User: A glutamate sits among hydrophobic side chains on a helical face of the chemotaxis protein CheC from Euryarchaeota. How does this nanobody meet that surface?

The target sequence, possibly a single domain, is: MEISEEVIDGIRELVTIGVGHSAGMLNDLTNAHITLTVPDVHIFKMGQENAFTPVLYPMTPEGTSQVTMSFFGECTGSLHLIFPNKSAINLVIILTKEDESPDEMDALRVETLMEVGNIIMSSVMSSFSILLTSRLSFLFPSYQTGIWNMNNSASQVSSDIGIMARTRFEVHEKEIEGLLFFFLTESSFKHIQKRILEIMECGL

The starting nanobody is: QVQLQESGGGLVQAGGSLRLSCAASGSILSSSFVGWYRQAPGKQREFVAISFRKLADFAGSVKGRFTISRDNAKNTVYLQMNSLEPEDTAVYYCNVAEDGKLYWGQGTQVTVSA

Here is the predicted structure of the unmutated complex.
Amino acid sequence: MEISEEVIDGIRELVTIGVGHSAGMLNDLTNAHITLTVPDVHIFKMGQENAFTPVLYPMTPEGTSQVTMSFFGECTGSLHLIFPNKSAINLVIILTKEDESPDEMDALRVETLMEVGNIIMSSVMSSFSILLTSRLSFLFPSYQTGIWNMNNSASQVSSDIGIMARTRFEVHEKEIEGLLFFFLTESSFKHIQKRILEIMECGL
Amino acid sequence: QVQLQESGGGLVQAGGSLRLSCAASGSILSSSFVGWYRQAPGKQREFVAISFRKLADFAGSVKGRFTISRDNAKNTVYLQMNSLEPEDTAVYYCNVAEDGKLYWGQGTQVTVSA
């Protein structure tokens, strides 16, 4: 599948707007001074992810904390916010300003990460509203832990296309990186692609 | 580094209108998505509008009352706010994404009196 630079740039801008807005919301809620950035975005077809993922973002073997939100409607797919377990713990500790306590994801830390994930993922989907004519329906976020398996996550909505955005949290000179994945049906991705191209042509 | 500046806020009576400006140097606003957000005291910053060139979309609470226009020669995007209600009272911010970072202006206060 051939994807133009304009489509990639448009997606990166919309993700960056949503992620950046979520930093403000997180700062308001937590009184932390967080900057969120999106260093890069990559788009791939399921079954071809090995050509992109291992080169750009090596998979961690130690296991991850994962927050997932599925959506349906004009576009159908899911969003997944993925952190290595230690990164998730560190992020929650920073955001809640708790003392460094046992190095594990307990129930309160899971709840906090789910709220963070909901804020980030909802803000990202809100920024995509310019591409859509109707509102999407969302399922409540879910939390999973364990070794990340991209194909299992994509199969929950029979996805054909993946979009990976690296997200970088910066707080008090510390950096924490996560991955944000969109998994979309091919028809949903083609719809988004068509809308971005129409928007770009209209502004020439 | 992108520098944004909002202007055009002020005090207006309910039913009135204001036009906000979002200005930057260069041409970045003419070639990028531009977002508008607002924050009332004690509330979270909320989405108002997003635009690219001639296209725009709006939050449901302002749809039909707010529109977007632009002056590409001045690298400026305008938010026209009509039929203002006291619930529109907030600091209004514009933003633009560049190289994976979101840049915000400093905000302009809009106050709508009953």

Model: With each chain numbered sequentially, the binder's Phe33 lies against that glutamate, target Glu13, and against target Leu14 and Ile130. CDR2 covers target Ile199 and Met200, while CDR3 reaches target Thr37 and Val38. All structures and binding effects here are inferred by computation, not observed.

User: What does F52L do in CDR2?

Model: The modelled interface deteriorates, so the starting design remains the running best. Leucine touches target Ile199 and Met200 just as phenylalanine does. It may fill the space less well, but the contacts alone do not explain the loss.

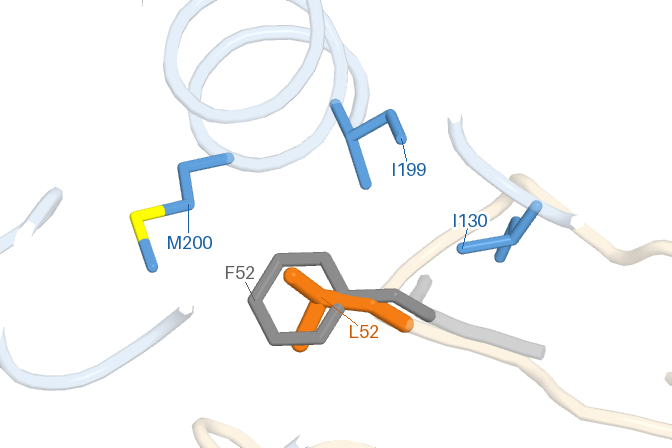
F52L near target Ile130, Ile199 and Met200, with the old side chain gray, the new one orange and target residues blue. Throughout, dashed lines are the polar contacts of just the one model drawn; only those that persist from model to model count as bonds in the text.

User: And I50W, in the same loop?

Model: The modelled interface deteriorates sharply, and the substitution is dropped. Binder Ile50 rests on target Ser127 and Ile130, whereas the tryptophan candidate cannot be placed reliably. The indole is probably too bulky here.

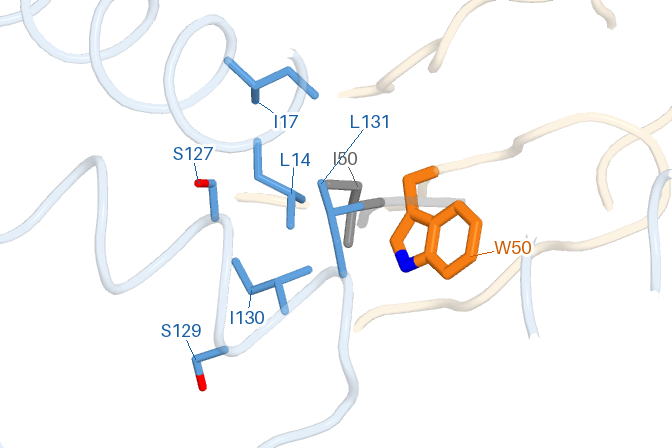
I50W with target Leu14, Ile17, Ser127 and Ile130.

User: How does G100L fare in CDR3?

Model: It makes the modelled interface deteriorate and is not kept. Binder Gly100 forms a backbone-to-backbone hydrogen bond with target Val38. Leucine touches target Arg12 and Pro39 instead, and binder Lys101 leaves target Thr37, suggesting that the loop shifts to accommodate a side chain.

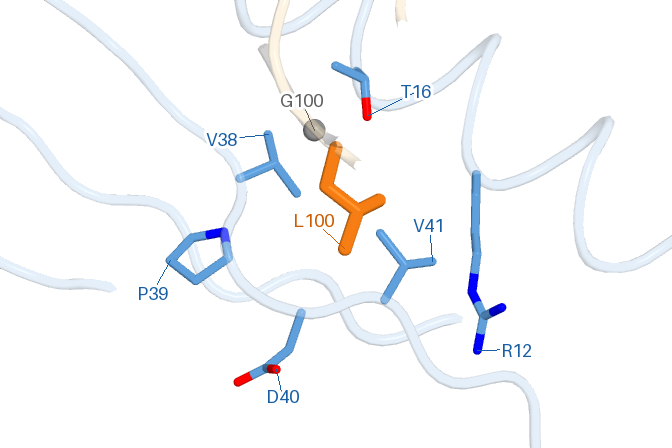
G100L with target Arg12, Val38 and Pro39.

User: What about S32R in CDR1?

Model: The modelled interface improves greatly, making this candidate the running best. Serine only grazes target Glu13, while arginine lies against it and forms a salt bridge. Reach and complementary charge likely both help.

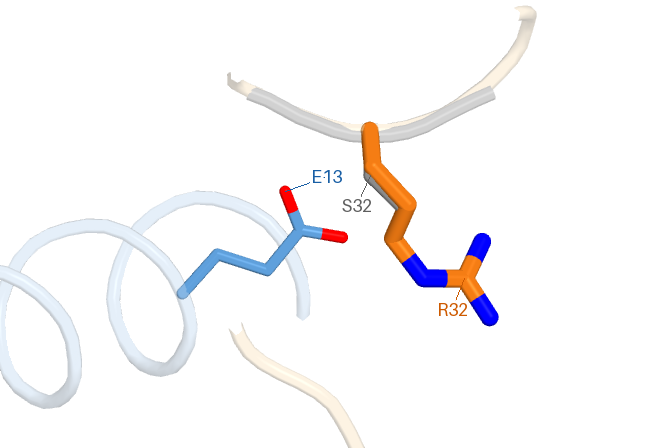
S32R beside target Glu13.

User: What happens with R32N?

Model: Here the modelled interface deteriorates steeply, so binder Arg32 stays. Asparagine still touches target Glu13 and hydrogen bonds to it, but a short, neutral side chain appears to be a poor replacement for a long, positive one.

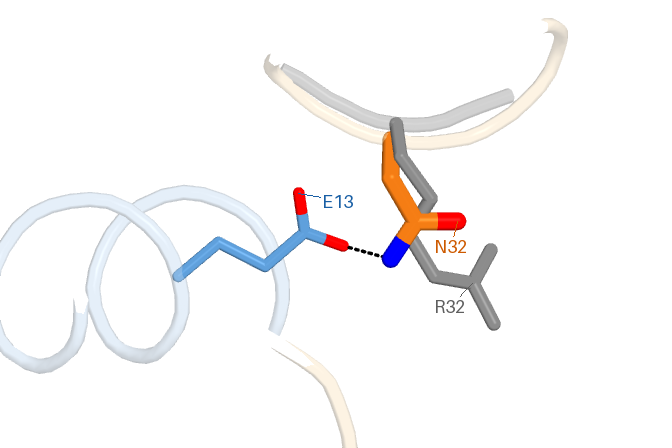
R32N beside target Glu13.

User: Does K101R in CDR3 make a difference?

Model: The modelled interface is essentially unchanged, and the running best keeps lysine. Both residues rest on target Thr37. Arginine adds a salt bridge to target Glu170, so an extra charge pair does not guarantee a predicted gain.

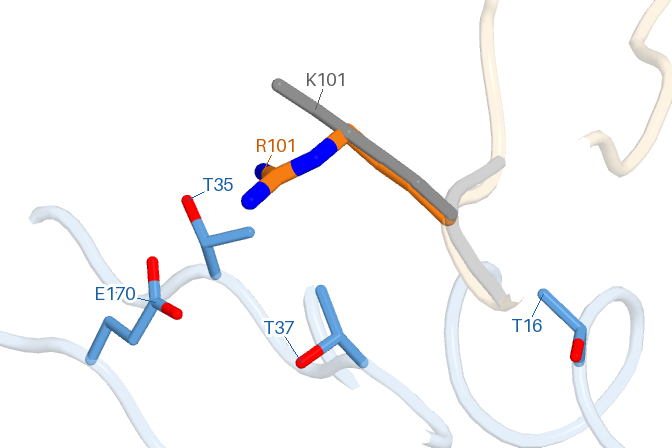
K101R with target Thr37 and Glu170.

User: What comes of L55Y in CDR2?

Model: With tyrosine, the modelled interface improves, and Y55 joins Arg32 in the running best. It preserves leucine's contacts with target Ile199 and Cys202 and adds a hydrogen bond to the backbone of target Ile130. A polar group may suit this spot, although the gain comes despite losses elsewhere, including the salt bridge from binder Arg32 to target Glu13.

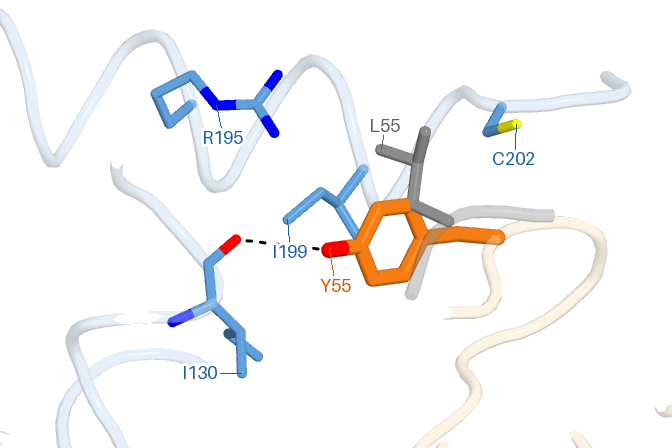
L55Y with target Ile130, Ile199 and Cys202.

User: And G100A?

Model: The modelled interface deteriorates, so glycine stays. Alanine retains the backbone hydrogen bond to target Val38 and adds packing against it, so a lost bond cannot be the cause. The loop may need a conformation that glycine adopts more easily.

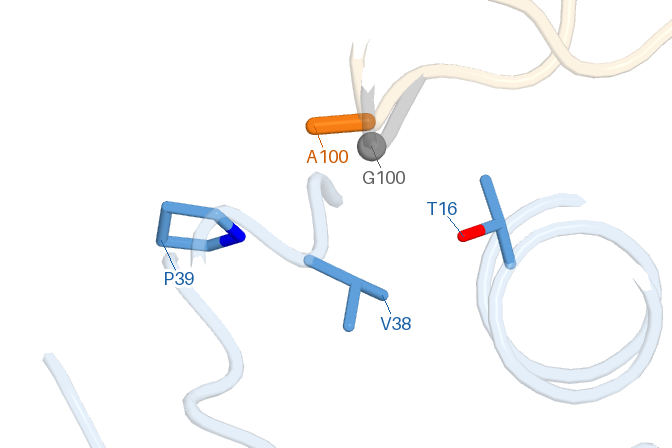
G100A with target Thr16, Val38 and Pro39.

User: Where does F52W lead?

Model: To a modelled interface that deteriorates severely, and the candidate is discarded. Tryptophan adds target Ile196 to phenylalanine's contacts with Ile199 and Met200, but binder Phe33 loses target Ile199. The larger ring may displace its neighbours.

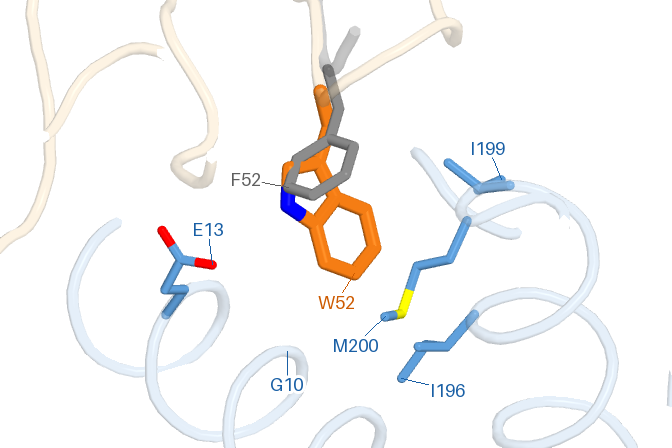
F52W with target Ile196, Ile199 and Met200.

User: How about L102F in CDR3?

Model: The modelled interface holds steady, and leucine is retained. Phenylalanine covers the same target residues, Ile17, Gly20 and His21, plus Thr16. Salt bridges also appear from binder Arg32 to target Asp9 and from binder Asp99 to target Arg12, without a net benefit. This patch seems to accept either hydrophobic shape.

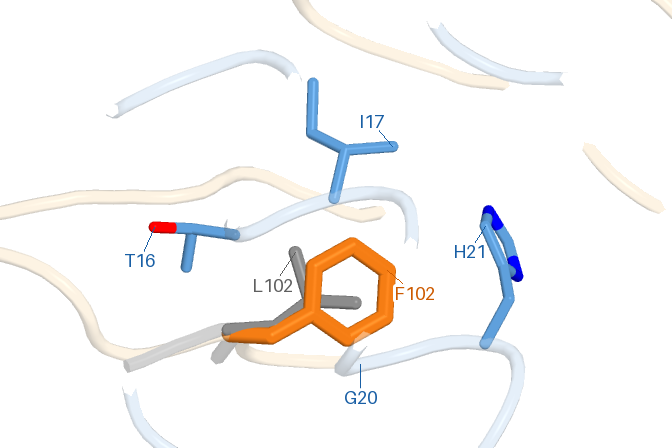
L102F with target Thr16, Ile17, Gly20 and His21.

User: What is the effect of Y55Q?

Model: It leaves the modelled interface about level, and tyrosine remains. Glutamine touches target Ile199 but gives up Cys202 and the hydrogen bond to Ile130. New framework contacts, including a hydrogen bond from binder Gln39 to target Asp28, may compensate.

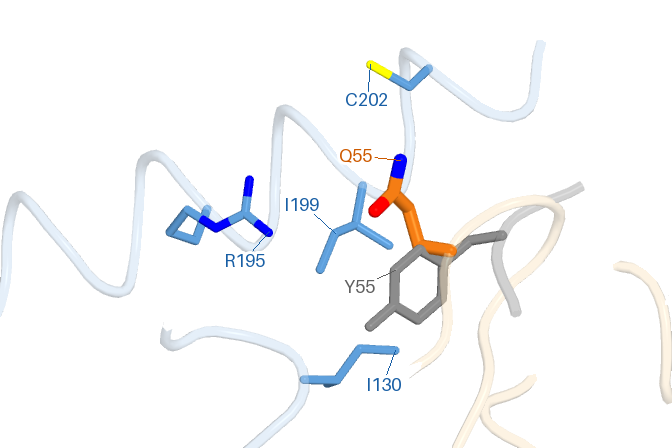
Y55Q with target Ile130, Ile199 and Cys202.

User: And Y55N?

Model: There is no appreciable change in the modelled interface, so the running best stands. Asparagine likewise keeps only the contact with target Ile199. Since both amides match tyrosine, neither its ring nor its hydrogen bond looks essential.

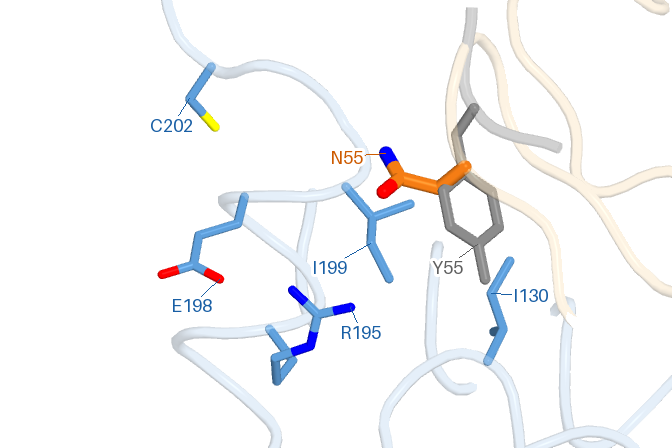
Y55N with target Ile130, Ile199 and Cys202.

User: What does G100E do?

Model: Under this substitution the modelled interface deteriorates, and glycine is kept. Glutamate preserves the backbone bond to target Val38 and touches Val38 and Pro39, while CDR2 loses contact with target Cys202. Small, branched and acidic replacements all fall short, which points to glycine's compactness or flexibility.

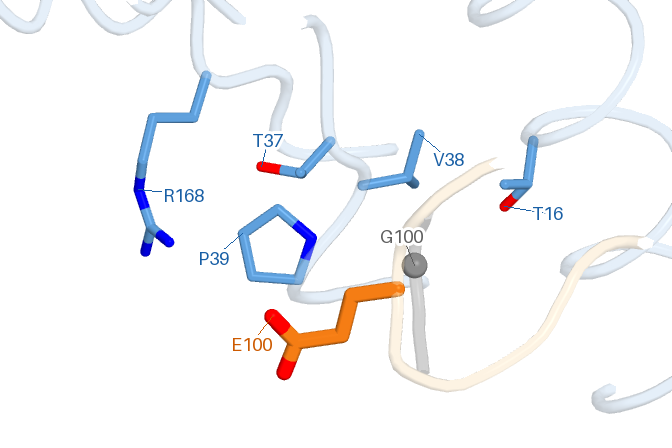
G100E with target Thr37, Val38 and Pro39.

User: How does F52K turn out?

Model: The modelled interface improves, and this candidate becomes the running best. Lysine gives up phenylalanine's contact with target Met200 but still lies against Ile199 and forms a salt bridge with Glu13. Binder Arg32 also pairs with target Asp9 and Glu13. Unlike leucine or tryptophan, lysine offers both a slender hydrocarbon stem and a positive tip, which plausibly suits this boundary between hydrophobic and acidic surfaces.

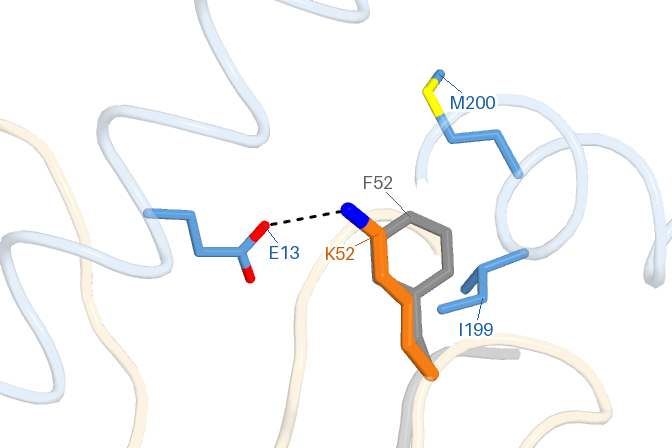
F52K with target Glu13, Ile199 and Met200.

User: And F33Y in CDR1?

Model: The modelled interface stays much the same, so phenylalanine is retained. Tyrosine keeps the backbone hydrogen bond to target Glu13 and the packing against Glu13, Leu14, Ile17 and Ile130, but loses Ile199. Its hydroxyl brings no evident advantage.

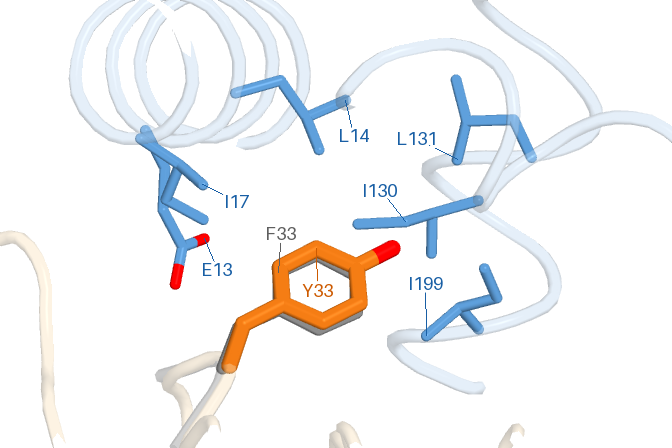
F33Y with target Glu13, Leu14, Ile17, Ile130 and Ile199.

User: Which design is best overall?

Model: S32R/F52K/L55Y, whose modelled interface improves greatly over the start and is predicted with confidence.

Its sequence is: QVQLQESGGGLVQAGGSLRLSCAASGSILSSRFVGWYRQAPGKQREFVAISKRKYADFAGSVKGRFTISRDNAKNTVYLQMNSLEPEDTAVYYCNVAEDGKLYWGQGTQVTVSA

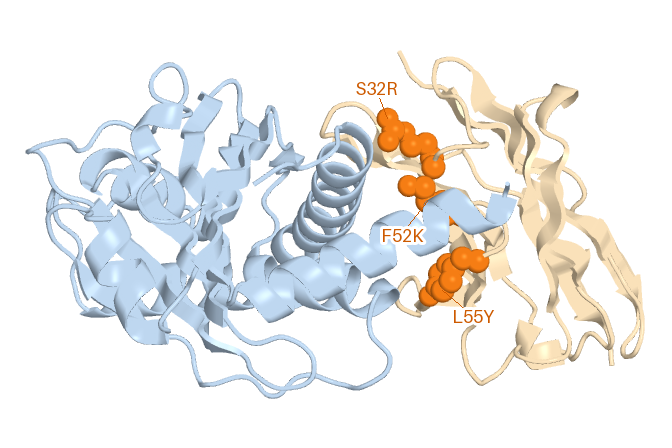
The whole final complex, with the target pale blue, the binder pale orange and side chains that differ from the start shown as orange spheres.

User: What does this target want from a binder?

Model: The predictions favor long, positive side chains at binder positions 32 and 52, facing the target's acidic patch of Asp9 and Glu13. Beside them, phenylalanine or tyrosine at binder position 33 covers target Leu14, Ile17 and Ile130. Binder position 55, against target Ile199, accepts tyrosine, glutamine or asparagine.

In CDR3, they favor glycine at 100, bonded to the backbone of target Val38, with lysine or arginine at 101 on target Thr37, and leucine or phenylalanine at 102 over target Ile17, Gly20 and His21.

They disfavor tryptophan at binder position 50 or 52, leucine at 52, short neutral residues at 32, and each side chain tried at 100. Extra contacts alone do not reliably improve the modelled interface.